The target is an ArsR family transcriptional regulator from bacteria.

Target sequence: MKVLAEQPISENANQELARFAKALGHPTRLQILQLLDSQACCFTGDLVEVIPAAQSTISQHLRELKNAGLIQGEINPPRVKYCINKENWRKAKLLFTHFFEE

Starting antibody Fv (numbered sequentially along each chain; H: is heavy, L: is light, and target residues have no prefix): VH: QVQLVQSGAEVKKPGASVKVSCKASGYTFTDYLIHWVRQAPGQGLEWVGWIFPDLDKTFYAQKFRGRVTMTRDTSISTAYMELSRLRSDDTAVYYCARSELTDSNLLGGMDPWGRGTLVTVSS VL: QAVLTQPPSVSGAPGQRVTISCTGSSSYVDPGADVHWYQQLPGTAPKLLIYENNKRPSGVPDRFSGSKSGTSASLAITGLQAEDEADYYCQSTIRGGLEGVFGGGTQLTVL

All structures and outcomes below are a model's predictions, plausible but untested by experiment.

Round 1. What does L:G96N do in CDR-L3?

Prediction: It ranks higher and enters the working design. The glycine only grazes T97 and E101, whereas asparagine rests against E101 and hydrogen-bonds to it. Giving that acidic residue a polar partner probably explains the gain.

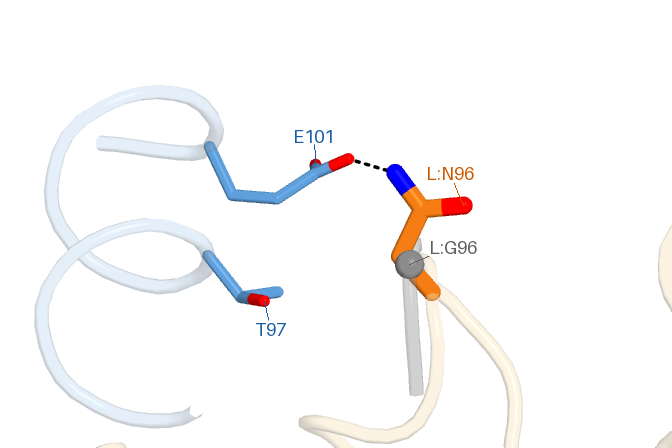
L:G96N beside T97 and E101, with the old residue gray, the new one orange and target residues blue. The close-ups each come from a single predicted structure, whose polar contacts are dashed; the text counts only contacts that most of the models share.

Round 2. How does H:W50Y/H:L101D/H:S104E fare?

Prediction: It ranks far lower and is dropped. Beforehand, H:W50 lies against L94 and H98, H:L101 meets R90 and L94, and H:S104 has a backbone hydrogen bond with K93. The variant cannot be placed reliably. A smaller ring and a new charge may suit hydrophobic L94 poorly, but no edit can be singled out.

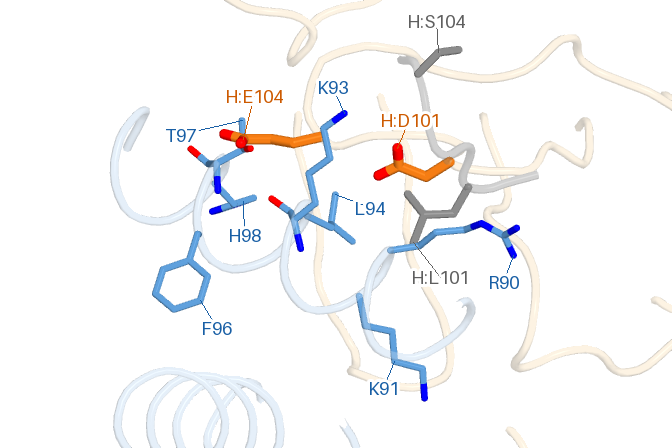
H:L101D and H:S104E laid onto the earlier pose, near R90, K93 and L94.

Round 3. What follows from H:L55Q/H:F59K in CDR-H2?

Prediction: The modelled interaction gets much weaker, so the working design stands. H:L55 had nestled among A13, E16 and L95, with H:F59 against E102. Both edits replace hydrophobic side chains with polar ones, which may cost packing, although there is no dependable new structure to check.

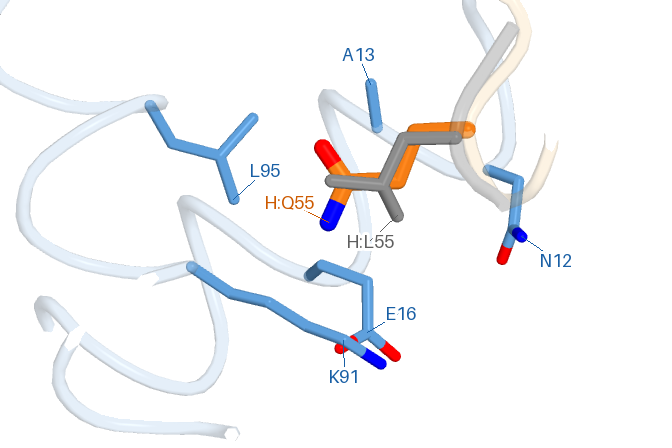
H:L55Q overlaid on the earlier pose, near A13, E16 and L95.

Round 4. Where does H:D54E/H:L101W/H:D103E rank?

Prediction: Far lower, and none of it is kept. In the working design, H:D54 and H:D103 form salt bridges with K91 and R90 respectively, while H:L101 touches R90 and L94. The variant's binding position is uncertain. Its charges are unchanged, so the combined extra length and bulk is a plausible cause.

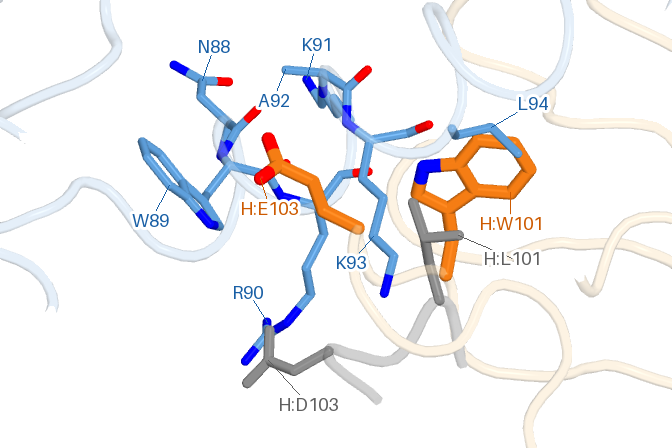
H:D103E and H:L101W superimposed on the earlier pose, near R90, K93 and L94.

Round 5. How does the complex respond to H:F52A/H:F59Y?

Prediction: The pair is predicted to destabilize it greatly and is discarded. Alanine removes the ring covering K91 and L94, while tyrosine adds a hydroxyl to the ring beside E102. Either could matter, and the model offers no trustworthy arrangement to separate them.

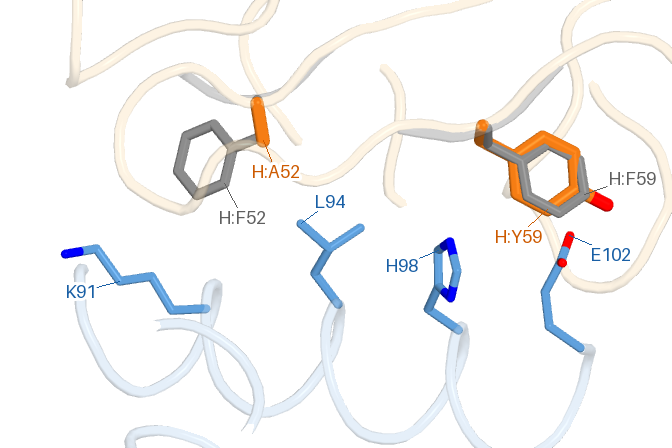
H:F52A/H:F59Y laid onto the earlier pose, with K91, L94, H98 and E102.

Round 6. What is the effect of L:R95N?

Prediction: The variant is expected to be a much weaker binder and is set aside. The arginine only brushes E101, and the edited antibody has no reliable placement. Lost attraction to the glutamate might contribute, but so slight a contact does not explain so large a drop.

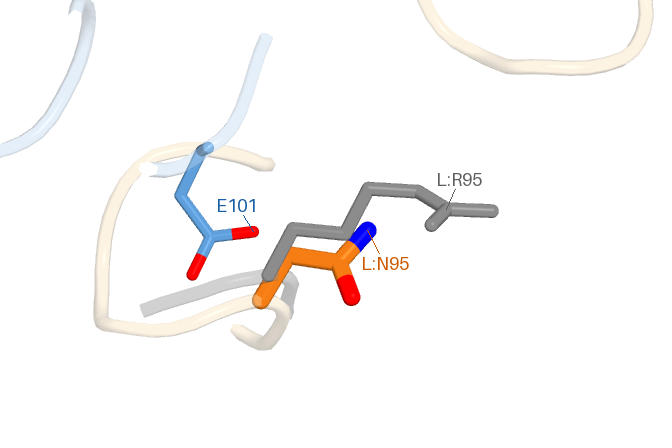
L:R95N shown with E101.

Round 7. What happens with H:K57L/L:R95N?

Prediction: This pair is predicted to bind more tightly, and both edits are carried forward. The lysine touched A13 and H98; leucine reaches I9, L94 and H98. L:N95 now sits against E101, although L:N96 loses its packing there and the salt bridge from H:R65 to E102 disappears. Since L:R95N alone ranks far lower, the benefit likely comes from H:K57L, which gives hydrophobic I9 and L94 a matching neighbor.

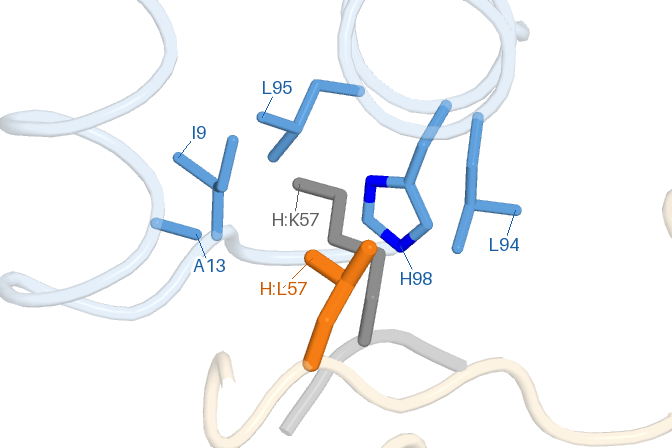
H:K57L among I9, A13, L94, L95 and H98.

Round 8. What does H:D54E do alone?

Prediction: The rank is about the same, and aspartate stays. Either acid forms the salt bridge with K91, so the extra length seems tolerable. This points toward the other edits in round 4 as the cause of that drop, though the background has since changed.

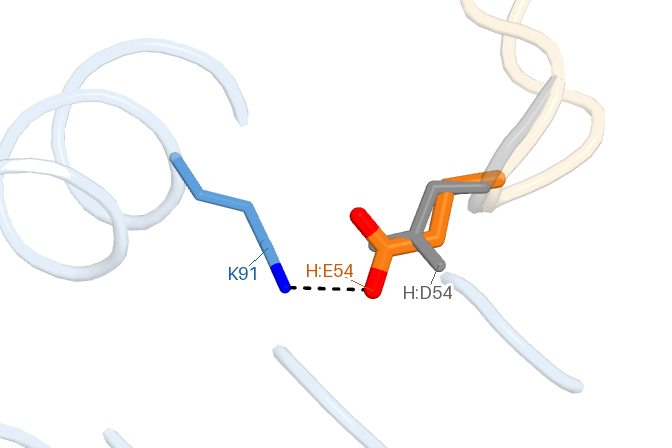
H:D54E next to K91.

Round 9. How does H:T102G in CDR-H3 compare?

Prediction: The modelled interaction is essentially unchanged, so the edit is not adopted. Threonine and glycine both merely skim R90, suggesting that this side chain contributes little. Added contacts elsewhere, H:Y60 with Q7 and L:N96 with E101, bring no evident advantage.

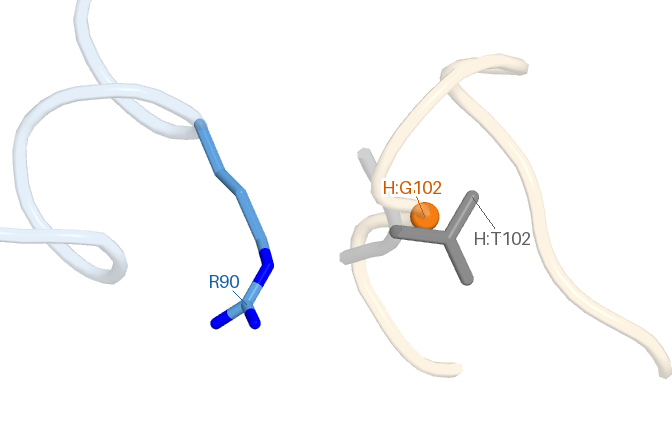
H:T102G next to R90.

Round 10. What comes of H:L55S/H:D103Q/H:L106K?

Prediction: It is predicted to bind far more weakly and is rejected. H:S55 retains a backbone hydrogen bond with S10 but exchanges leucine's contacts with E16 and L95 for A13. H:Q103 loses the R90 salt bridge and the backbone hydrogen bond with K93. H:K106 finds no lasting partner where leucine covered K93, L94 and T97.

Elsewhere, H:L101 leaves L94, H:S104 loses its bond with K93, and H:D54 approaches the similarly charged E16. New hydrogen bonds from H:D56 to S10 and N12 apparently cannot offset the combined loss of nonpolar contact and charge pairing.

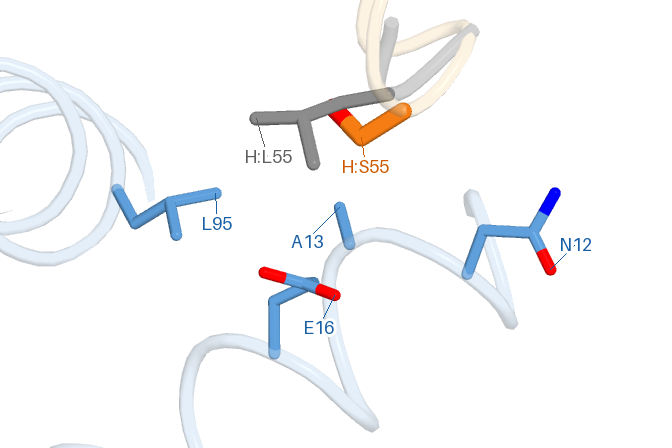
H:L55S with N12, A13, E16 and L95.

Round 11. How does H:L55S/H:F59N/L:L98N turn out?

Prediction: A much weaker binder is expected, leaving the working design as it is. Before the edits, H:L55 contacts E16 and L95, H:F59 meets Q7 and E101, and L:L98 lies across T97, H98 and E101. Smaller polar residues probably cover these surfaces less well, but the new contacts cannot be established, nor each edit's share of the loss.

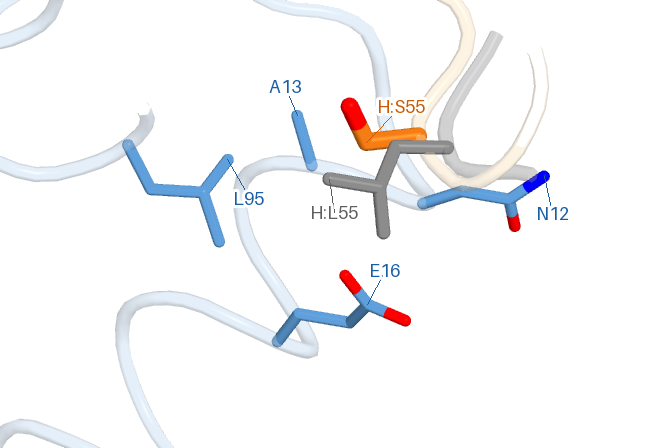
H:L55S near N12, A13, E16 and L95.

Round 12. What is the result of H:S104N?

Prediction: It ranks about level, and serine is retained. The hydrogen bond with K93 persists, which makes sense for an interaction made through backbone atoms.

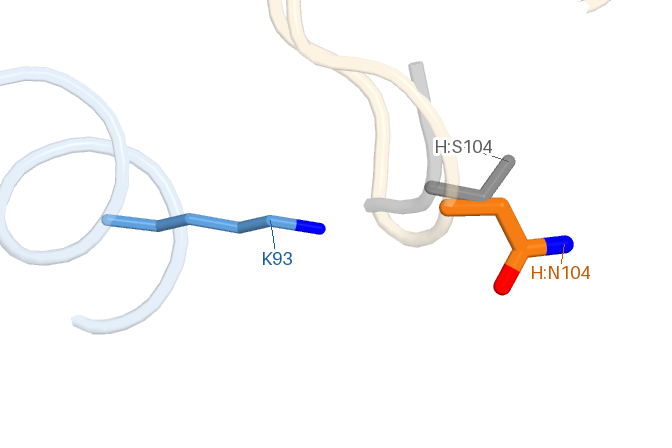
H:S104N beside K93.

Round 13. Where does H:L106M rank?

Prediction: Roughly where the working design does, so leucine remains. Methionine covers the same K93, L94 and T97 patch, suggesting that another hydrophobic side chain of similar size can do the job.

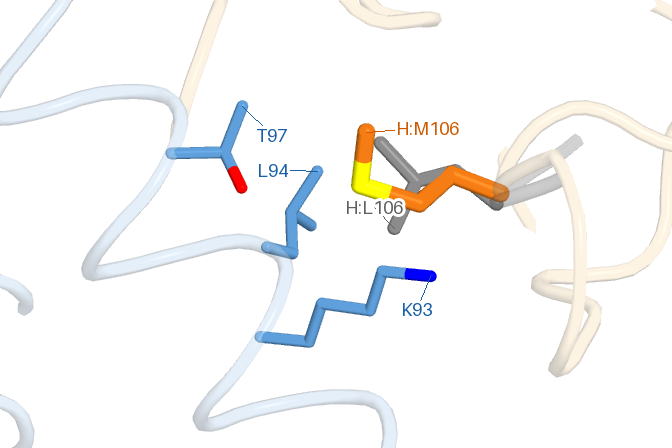
H:L106M with K93, L94 and T97.

Round 14. What does H:E100R/L:A33Q/L:N95R do?

Prediction: The combination is predicted to stabilize the complex and becomes the working design. The restored L:R95 forms a salt bridge with E101, where asparagine had simply rested, and L:N96 regains its packing there. Neither L:A33 nor L:Q33 touches the target consistently. H:E100 had no steady contact either, and its replacement puts a positive charge near R90, normally unfavorable. The salt bridge is an appealing explanation, but these edits are not tested separately.

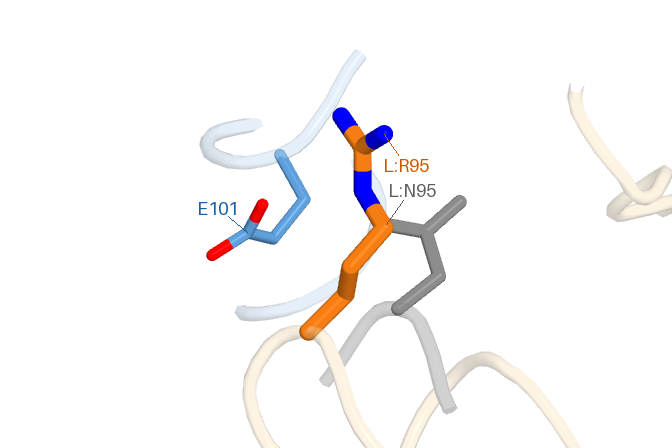
L:N95R beside E101.

Round 15. How does H:L57Y fare?

Prediction: It ranks far lower and is not kept. Tyrosine preserves leucine's contacts with L94 and H98, adds I9, A13 and L95, and hydrogen-bonds to H98. H:Y60 also gains Q7, and L:N96 gains T97. However, H98 loses its contact with H:W50 and its backbone hydrogen bond with H:T58, while H:D56 leaves S10. The larger ring may win its own contacts by disturbing the fit of the surrounding loop.

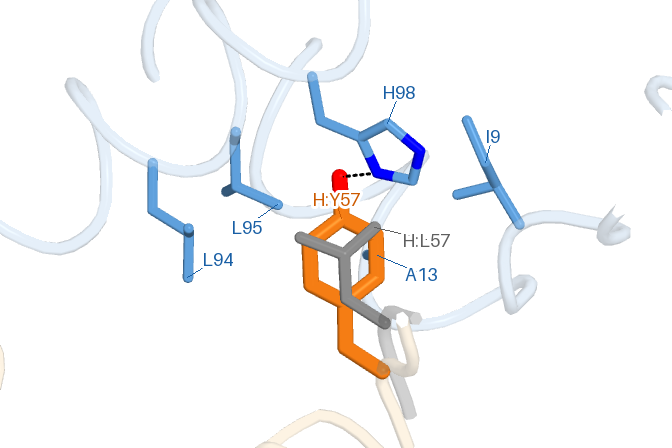
H:L57Y among I9, A13, L94, L95 and H98.

The best design overall comes from round 14 and differs from the start by H:K57L/H:E100R/L:A33Q/L:G96N. It ranks far higher than the starting antibody, with moderate confidence in its predicted interface.

Final sequence: VH: QVQLVQSGAEVKKPGASVKVSCKASGYTFTDYLIHWVRQAPGQGLEWVGWIFPDLDLTFYAQKFRGRVTMTRDTSISTAYMELSRLRSDDTAVYYCARSRLTDSNLLGGMDPWGRGTLVTVSS VL: QAVLTQPPSVSGAPGQRVTISCTGSSSYVDPGQDVHWYQQLPGTAPKLLIYENNKRPSGVPDRFSGSKSGTSASLAITGLQAEDEADYYCQSTIRNGLEGVFGGGTQLTVL

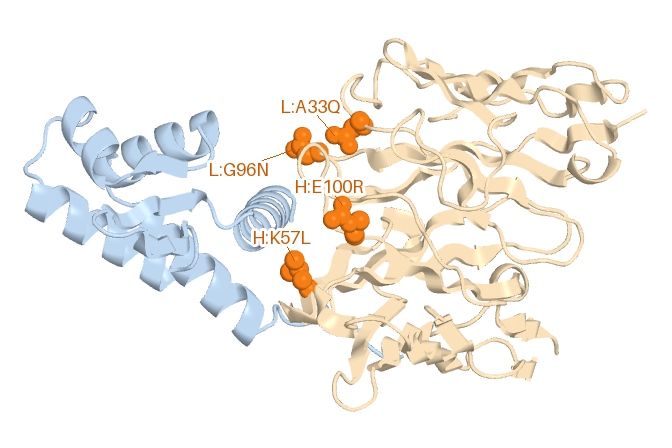
The whole final complex, with the target pale blue, the binder pale orange and side chains that differ from the start as orange spheres.

Against this target, the predictions favor hydrophobic cover over the helix around L94, L95, T97 and H98. It comes from aromatic H:W50, H:F52 and H:F59, and from leucines H:L55, H:L57, H:L101, H:L106 and L:L98, with methionine an acceptable substitute for H:L106. Around that patch they favor complementary polar partners: either acid at H:54 for K91, H:D103 for R90, H:R65 for E102, and L:R95 together with L:N96 for E101.

They argue against replacing the hydrophobic residues with small or polar ones, and against enlarging the side chains at H:101 and H:103, although both cautions rest on combined edits. At H:57 they strongly prefer leucine to tyrosine, even though tyrosine touches more of the target.